The target is a peptidase M10 serralysin C-terminal domain-containing protein from Oscillatoriophycideae, or possibly one domain of it.

Target sequence: MTSGGNNTMTGGAGADQFWIASAEIPDSANIITDFFSGEDVIGIAGLGIGFDDLTITDGDLGAVISANGSDLAIVTNLSADLVANQDYFVFV

Starting minibinder: SSNREIRILSLRNQAEKVRSVDFSTMSKARKILLAEIIIPEMKYLIKVAKKAGLDDELKLLIDTLKELVEKIADDPDLQKQRKKLIELIAEAQ

Predicted complex (target, then binder):
Amino acid sequence: MTSGGNNTMTGGAGADQFWIASAEIPDSANIITDFFSGEDVIGIAGLGIGFDDLTITDGDLGAVISANGSDLAIVTNLSADLVANQDYFVFV
Amino acid sequence: SSNREIRILSLRNQAEKVRSVDFSTMSKARKILLAEIIIPEMKYLIKVAKKAGLDDELKLLIDTLKELVEKIADDPDLQKQRKKLIELIAEAQ
Repeated sequence: MTSGGNNTMTGGAGADQFWIASAEIPDSANIITDFFSGEDVIGIAGLGIGFDDLTITDGDLGAVISANGSDLAIVTNLSADLVANQDYFVFV
Repeated sequence: SSNREIRILSLRNQAEKVRSVDFSTMSKARKILLAEIIIPEMKYLIKVAKKAGLDDELKLLIDTLKELVEKIADDPDLQKQRKKLIELIAEAQ
């Protein structure tokens, strides 16, 4: 379960894993403040989906990652084109 | 907080992640891949800062690129990427 009271994620230095869903769709989209392509990954657990089930679109704050009509996360200040790479995602 | 405050926080955090990269622990292939990813991402972050009128963050992003150029000055594996970074700095200023 993602934190119900804290939807903002900052990984800091080094390779980080941002788990934006665990067994259930979060109540509101998580905000990833410092995703760094090529080092970090975005994790989705327990939803029975893969990369092709995601919709990644441009939003006002950044790339919006959605599944089944629900927003899972916003990747701040990055475009959908920069984020839409299956190598940046882990599904379990 | 407002979208503007989140953008500012995020730009600063994103710059810090680039500043924190330690290429000395990476293989040649890994260094080149990461540097090739950094270039278009930093270019896009600069575009965001300019569009939003965030002059302090724009300066921070440019300074981050200058630091990176200096960090890899003696790395024979990254001279093509160093040249691209210098060009990006010139375009941004």

All structures and binding outcomes described here are computed predictions, not measurements.

## Round 1

The replacement p.Leu33Arg changes a leucine in the binder's second helix that has no lasting contact with the target. The variant ranks higher and becomes the parent, the design on which further replacements are made.

Arg33 makes no stable contact either, but nearby binder Arg30 gains a salt bridge to target Glu39. Extra positive charge may suit this acidic surface even without touching it.

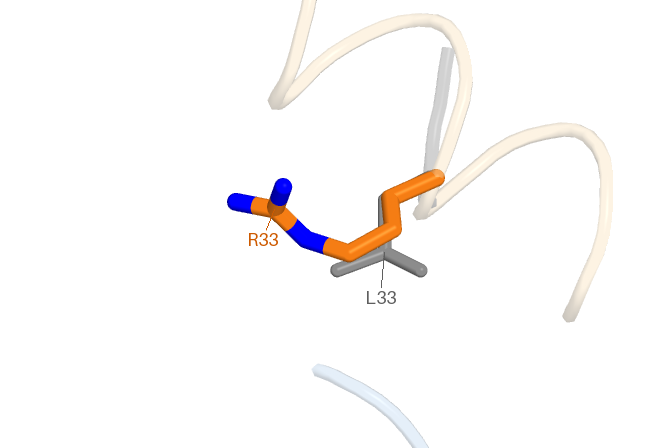
Close-up of p.Leu33Arg, with the old side chain gray and the new one orange; target residues, blue in close-ups, are too distant to appear here. Dashes in these pictures mark polar contacts in a single prediction; the discussion ignores those that don't recur across predictions.

## Round 2

In p.Asn3Pro + p.Val18Leu + p.Glu41Asp, the outgoing Asn3 hydrogen-bonds to target Asp60 and touches Leu61. Binder Val18 rests on target Phe36, while binder Glu41 hydrogen-bonds to target Ser37 and meets Leu78. The combination ranks higher, and all three replacements carry forward.

Pro3 only grazes the target, Leu18 stays on Phe36, and Asp41 keeps Leu78 and the Ser37 side-chain bond but loses the backbone one. Binder Ser10 gains a hydrogen bond to target Asn77, and binder Ile37 reaches target Gly38. A shorter acid or larger hydrophobic group may seat the helices better, but their effects are not separated here.

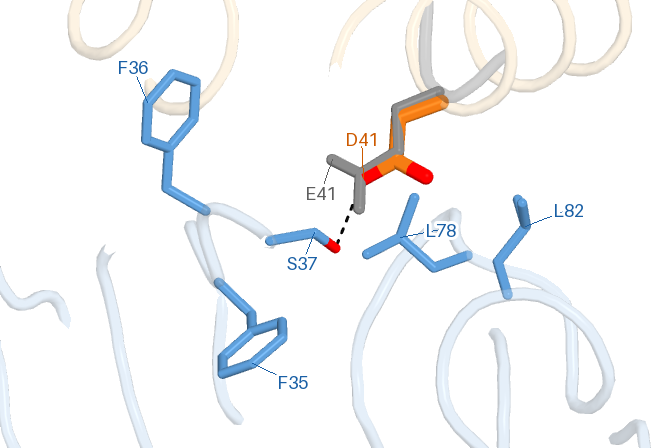
The p.Glu41Asp replacement beside target Ser37, Leu78 and Leu82.

## Round 3

Next comes p.Ser10His + p.Lys17Asp. Binder Ser10 sits against target Thr33, Thr76 and Asn77, and binder Lys17 forms salt bridges with target Asp16, Asp34 and Asp40. The pair ranks far lower and is dropped.

No reliable binding arrangement is predicted, so there are no new contacts to read. Aspartate would probably be repelled by the acidic cluster, and histidine may crowd the serine's site.

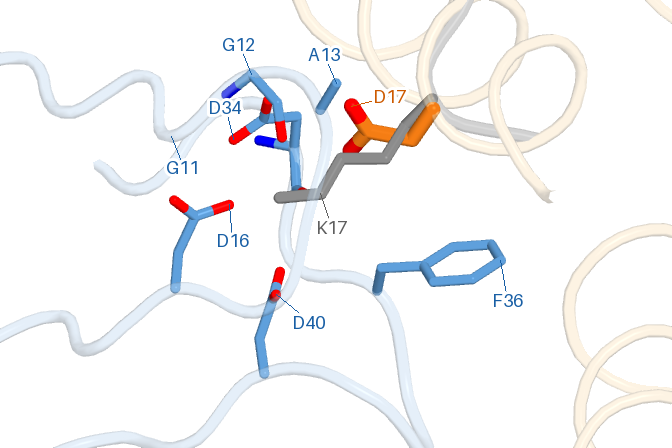
The p.Lys17Asp replacement, overlaid on the parent's pose, near target Asp16, Asp34 and Asp40.

## Round 4

A single replacement, p.Lys17Gln, alters the same lysine, which also hydrogen-bonds to the target backbone at Gly12 and Asp34 and lies against Phe36. It ranks lower than the parent.

Gln17 keeps the Asp34 backbone bond and the Phe36 contact, but the salt bridges and Gly12 contacts disappear, and binder Leu18 leaves Phe36. This site appears to need positive charge, which a neutral amide cannot supply.

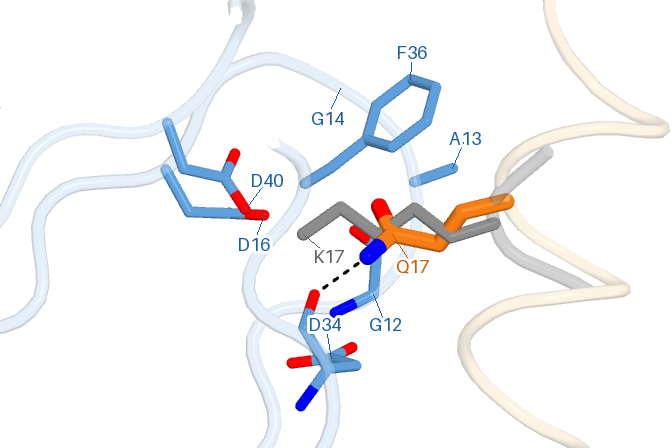
The p.Lys17Gln replacement among target Gly12, Asp16, Asp34, Phe36 and Asp40.

## Round 5

This round makes p.Arg7Leu + p.Asp41Glu. Binder Arg7 holds target Asp60 through a salt bridge and a hydrogen bond to its backbone, while binder Asp41 contacts target Ser37 and Leu78. The result ranks far lower.

Leu7 retains only its main-chain bond to target Asn77, whereas Glu41 keeps its partners and adds target Leu82. Binder Asn13 and Gln14 also lose contacts. Releasing Asp60 is a plausible cause, although the longer acid may contribute.

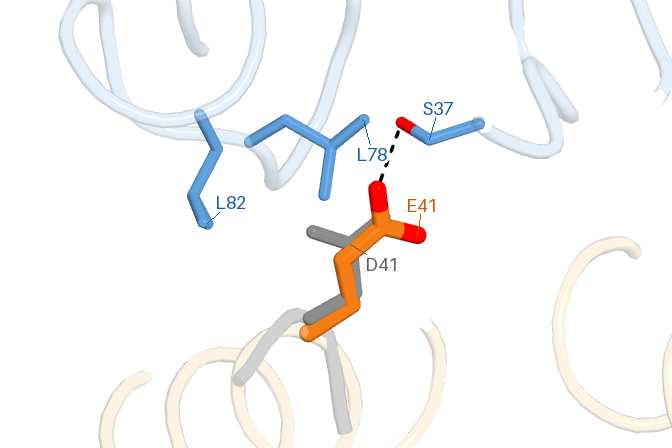
The p.Asp41Glu replacement with target Ser37, Leu78 and Leu82.

## Round 6

With p.Ile6Gln + p.Leu18Ile + p.Asp41Tyr, the changes span the interface. Binder Ile6 covers target Ile31 and Leu61, binder Leu18 touches target Phe36, and binder Asp41 bonds to target Ser37. This variant ranks far lower.

It cannot be placed on the target with confidence. A polar group on a hydrophobic patch, a branch close to the helix backbone and a bulky ring could each be responsible.

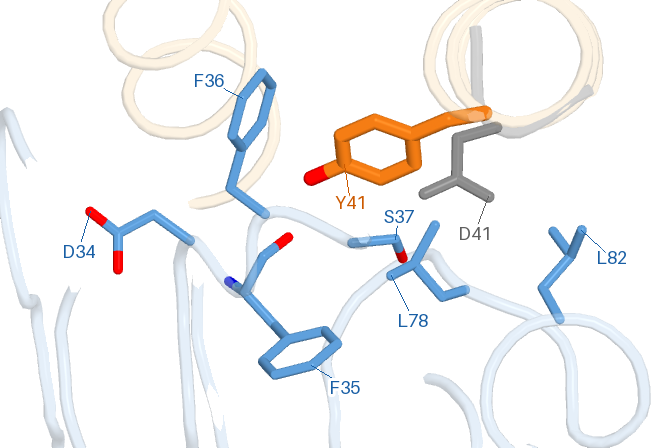
The p.Asp41Tyr replacement, overlaid on the parent's pose, near target Phe35, Ser37 and Leu78.

## Round 7

The replacement p.Arg7Lys exchanges the binder arginine that pairs with target Asp60. The design ranks about level with the parent, which is retained.

Lys7 reproduces the salt bridge and hydrogen bonds and lies against target Leu61. Positive charge seems to matter more here than arginine's particular shape.

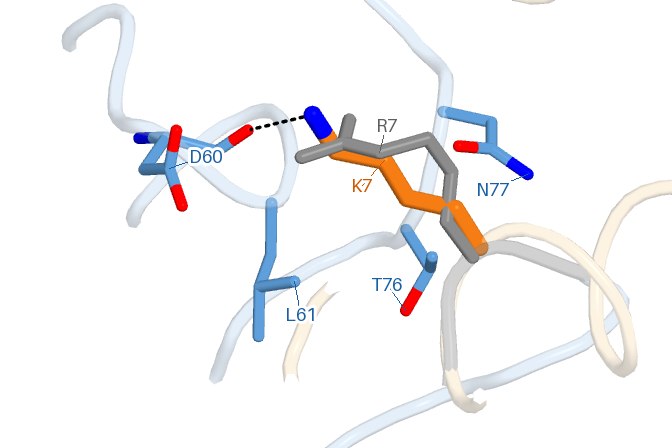
The p.Arg7Lys replacement facing target Asp60, Leu61 and Asn77.

## Round 8

Here p.Pro3Asn restores the starting residue where the binder's proline only brushes target Asp60 and Leu61. The ranking is essentially unchanged, and Pro3 stays.

Asn3 recovers its Asp60 hydrogen bond and Leu61 contact, perhaps worth little so near the chain's end. This suggests that the gain in round 2 comes mainly from the other replacements.

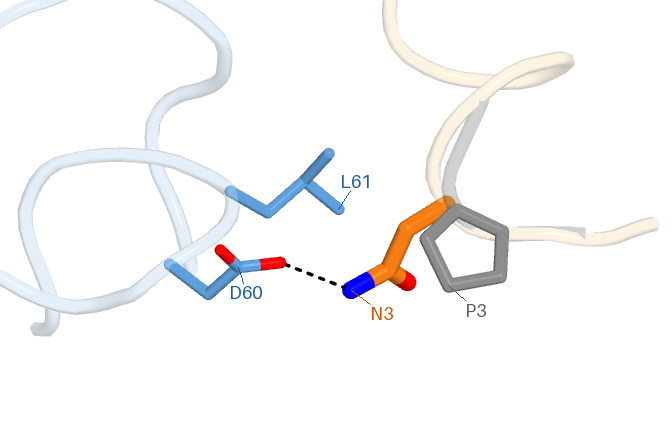
The p.Pro3Asn replacement near target Asp60 and Leu61.

## Round 9

In the binder's third helix, p.Glu67Asp shortens an acid with no persistent target contact. It ranks about the same and is not adopted.

Asp67 also stays clear of the target, so keeping the charge probably leaves the interface undisturbed.

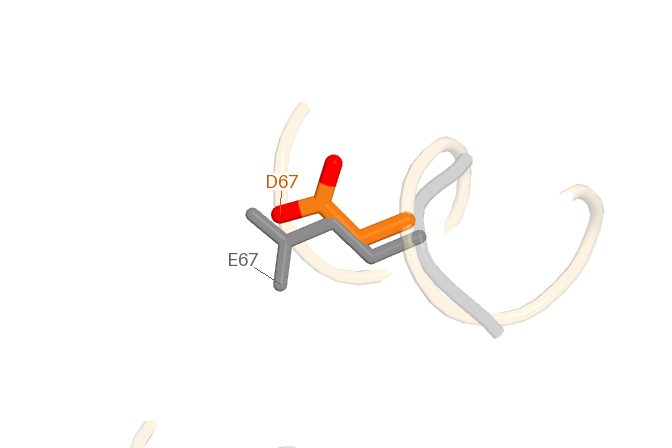
The p.Glu67Asp replacement, with no target residue near enough to draw.

## Round 10

The set p.Pro3Asn + p.Arg33Leu + p.Asp41Glu restores three starting residues. Binder Pro3 and Arg33 merely skim the target, the latter at Gly38, while binder Asp41 engages target Ser37 and Leu78. Together they rank lower.

Asn3 regains its contacts, Leu33 makes no stable ones, and Glu41 keeps both partners. Binder Arg30 trades its salt bridge to target Glu39 for a bond to the Gly38 backbone. Since p.Pro3Asn alone is neutral, position 33, position 41 or both probably account for the drop.

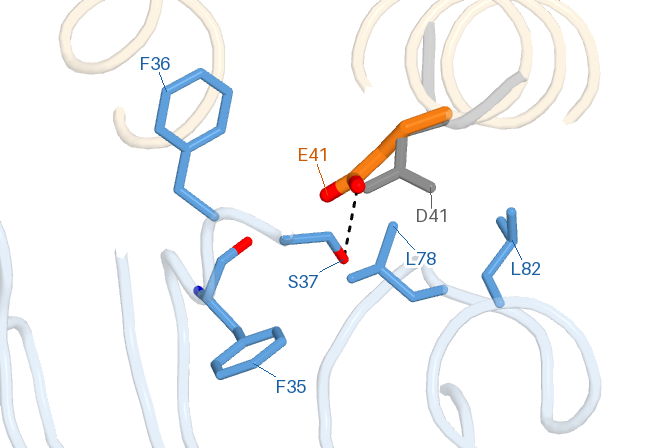
The p.Asp41Glu replacement beside target Phe35, Ser37 and Leu78.

## Round 11

In p.Met26Lys + p.Asp41Glu + p.Glu91Ala, the binder's loop residue Met26 starts in faint contact with target Glu39. Binder Asp41 meets target Ser37 and Leu78, and binder Glu91 has no regular partner. The variant ranks lower.

Lys26 forms no salt bridge, Ala91 stays out of contact, and Glu41 keeps Ser37 but shifts from target Leu78 to Leu82. Binder Arg30 and Leu34 both lose target Glu39. Each return to Glu41 so far accompanies a decline, hinting that aspartate fits better, though none tests it alone.

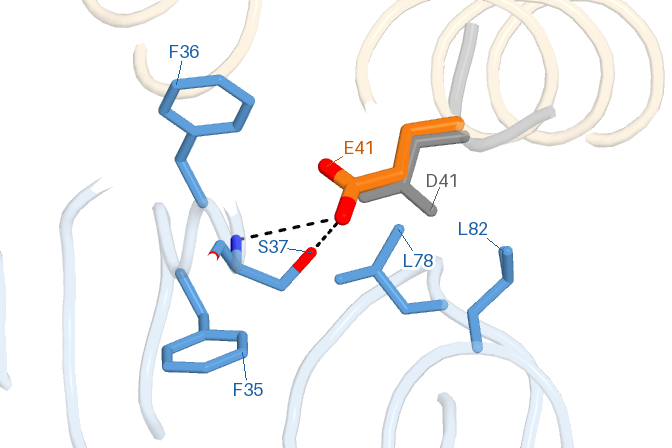
The p.Asp41Glu replacement among target Phe36, Ser37, Leu78 and Leu82.

## Round 12

The next pair is p.Gln14His + p.Leu34Gln. Binder Gln14 touches target Asp34 and hydrogen-bonds to Asn77 and the Thr76 backbone, while binder Leu34 lies over target Gly38 and Glu39. This design ranks higher and becomes the parent.

His14 bonds to the target backbone at Thr33 and Thr76 and nestles against Asp34, Phe35 and Leu78. Binder Gln34 contacts target Phe36 and Gly38 and bonds to the Ser37 backbone. Both combine packing with backbone recognition, which may outweigh the salt bridges lost at target Asp34 and Glu39. Neither can be credited separately.

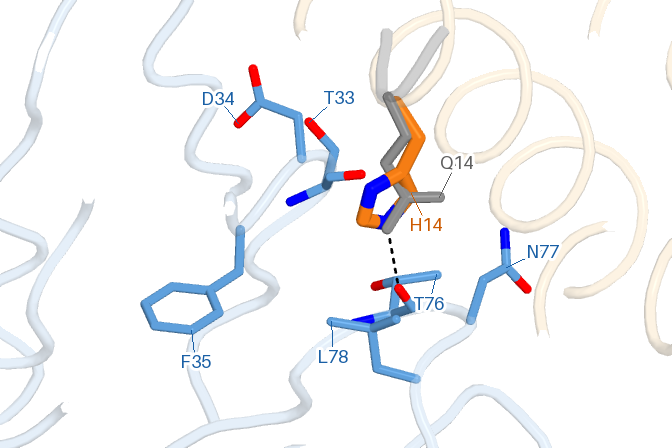
The p.Gln14His replacement among target Thr33, Asp34, Phe35, Thr76 and Leu78.

## Round 13

Along the second helix, p.Gln34Ile + p.Ile37Asp + p.Leu45Lys replaces the glutamine bonded to target Ser37, an isoleucine on target Ser37 and Gly38, and a leucine on target Asn77. It ranks far below the parent.

Ile34 loses the backbone bond, while Asp37 adds hydrogen bonds to target Gly38 and Tyr88, and binder Lys45 bonds to the Asn77 backbone. These additions may not repay the cost of stripping water from charged groups at formerly hydrophobic contacts.

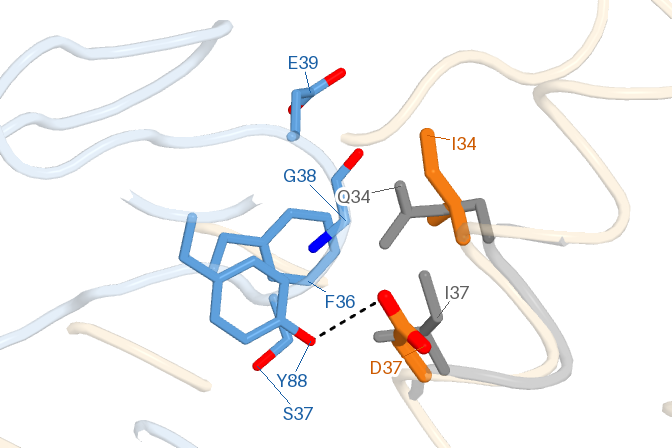
The p.Gln34Ile + p.Ile37Asp replacements near target Phe36, Ser37, Gly38 and Tyr88.

## Round 14

Before p.Asn13Val + p.Leu45Val + p.Val48Arg, binder Asn13 hydrogen-bonds to target Thr10 and Thr33. Binder Leu45 rests on target Asn77, which binder Val48 scarcely reaches. The combination ranks far lower.

Val13 touches the threonines without bonding, Val45 stays on Asn77, and Arg48 reaches the backbone of target Asp60. Binder Arg7, Ser10 and His14 all lose contacts, suggesting a less well seated first helix.

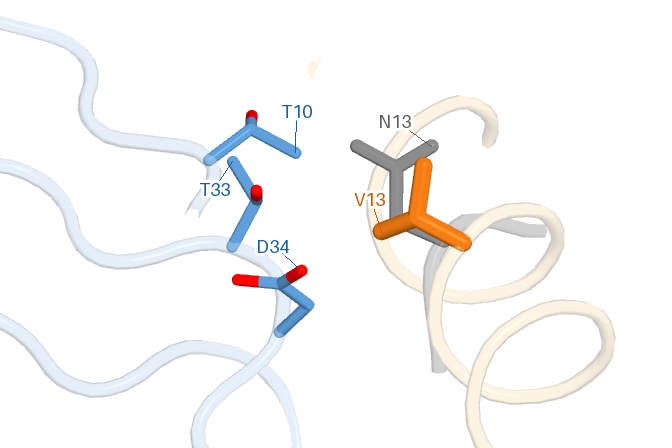
The p.Asn13Val replacement against target Thr10, Thr33 and Asp34.

## Round 15

The pair p.Leu18Ser + p.Asp41Ser shrinks the leucine on target Phe36 and the aspartate on target Ser37 and Leu78. A far lower ranking follows.

Both serines make only glancing contact, and binder Ile37 slips off target Gly38. They are probably too short to cover the aromatic ring or sustain the Ser37 hydrogen bond.

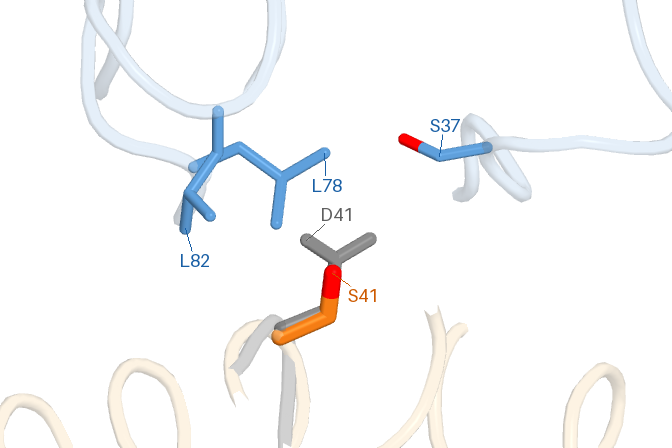
The p.Asp41Ser replacement with target Ser37, Leu78 and Leu82.

## Round 16

This round applies p.His14Asp + p.Lys17Tyr + p.Ser20Ile. Binder His14 links target Thr33 and Thr76, binder Lys17 pairs with target Asp16 and Asp40, and binder Ser20 touches target Ala13. The design ranks far lower.

No dependable complex emerges. Removing a positive charge and adding a negative one beside the target's acids is a likely cause, consistent with rounds 3 and 4.

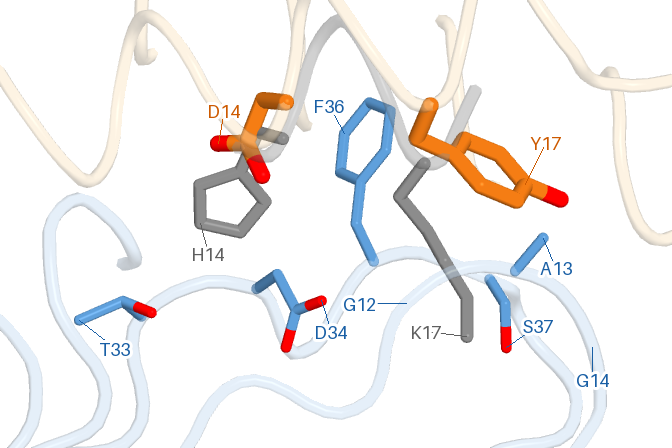
The p.His14Asp + p.Lys17Tyr replacements, overlaid on the parent's pose, near target Gly12, Thr33, Asp34 and Phe36.

## Round 17

With p.Asn13Thr + p.Ile38Glu, the binder exchanges the asparagine bonded to target Thr10 and Thr33 and an isoleucine against target Phe36. The outcome is a far lower rank.

Thr13 touches target Thr10 and Asp34 but loses the hydrogen bonds. Binder Glu38 remains on Phe36, with its charge close to target Glu39. Missing bonds and charge repulsion may both contribute.

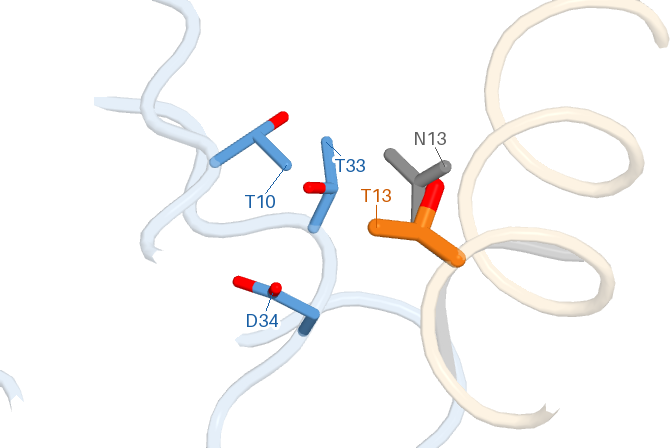
The p.Asn13Thr replacement beside target Thr10, Thr33 and Asp34.

## Round 18

The set p.Ile6Tyr + p.Ser20Phe + p.Gln34Met alters the isoleucine on target Ile31 and Leu61, the serine on target Ala13, and the glutamine bonded to target Ser37. It ranks lower.

Tyr6 and Phe20 keep their partners, and the tyrosine adds a hydrogen bond to target Thr8. Binder Met34 lies on target Gly38 and Glu39, giving up Phe36 and Ser37. That loss could explain the decline, though the larger rings may also cost something.

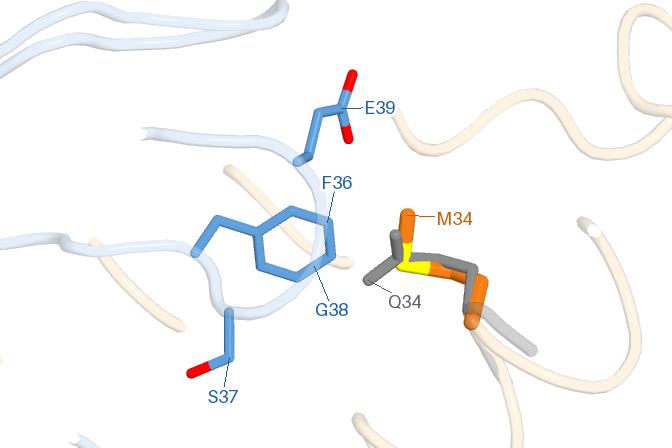
The p.Gln34Met replacement along target Phe36, Ser37, Gly38 and Glu39.

## Round 19

In p.Ile6His + p.Leu9Ser, polar residues replace the isoleucine covering target Ile31 and Leu61 and a leucine that grazes target Thr33. The variant ranks lower, and the parent stands.

His6 keeps only Leu61, Ser9 has no lasting contact, and binder Ser10, Asn13 and His14 lose interactions. Reduced hydrophobic coverage probably loosens the first helix's fit.

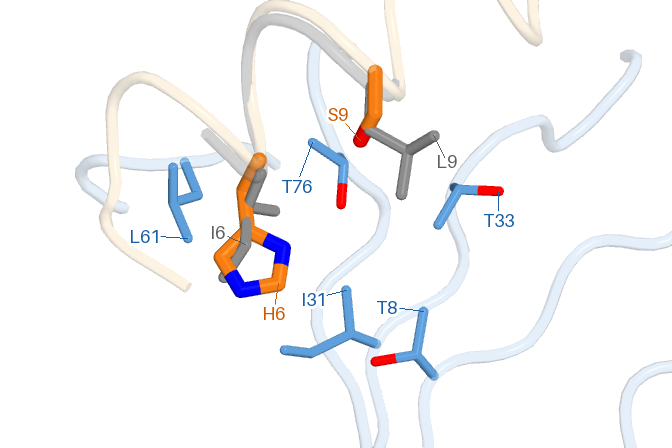
The p.Ile6His + p.Leu9Ser replacements near target Ile31, Thr33 and Leu61.

## What the predictions favor

The best design comes from round 12 and carries p.Asn3Pro + p.Gln14His + p.Val18Leu + p.Leu33Arg + p.Leu34Gln + p.Glu41Asp. It ranks far higher than the start, with a confidently predicted interface.

Final sequence: SSPREIRILSLRNHAEKLRSVDFSTMSKARKIRQAEIIIPDMKYLIKVAKKAGLDDELKLLIDTLKELVEKIADDPDLQKQRKKLIELIAEAQ

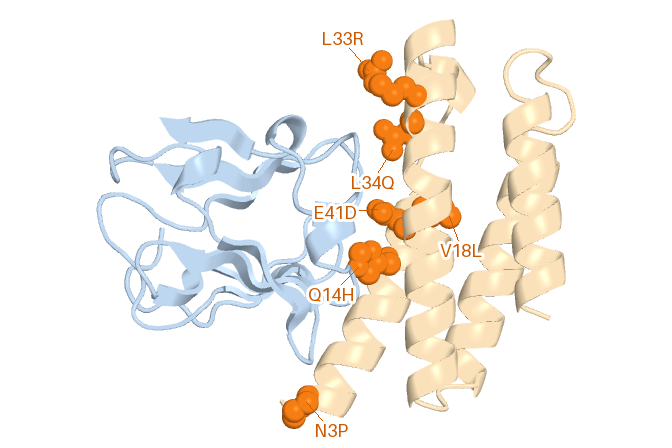
The final complex, with the target pale blue, the binder pale orange and side chains that differ from the start as orange spheres.

The predictions favor positive charge opposite the target's acids: binder Lys17 at target Asp16 and Asp40, and arginine or lysine at binder position 7 for target Asp60. Binder Arg33 helps without a stable contact.

They also favor well-fitted hydrogen bonds. Binder Ser10 and His14 engage the target backbone at Thr33 and Thr76, binder Asn13 reaches target Thr10 and Thr33, and binder Gln34 and Asp41 hold target Ser37. Hydrophobic support comes from binder Ile6 on target Ile31 and Leu61, binder Leu18 and Ile38 on target Phe36, and binder Ile37, Leu45 and the untested Tyr44 along the second helix.

Most of these preferences are inferred from combined replacements. Within that limit, the predictions argue against removing the positive charges at binder positions 7 and 17, placing acids beside the target's acids, making hydrophobic contacts polar, or changing the size of binder Asp41.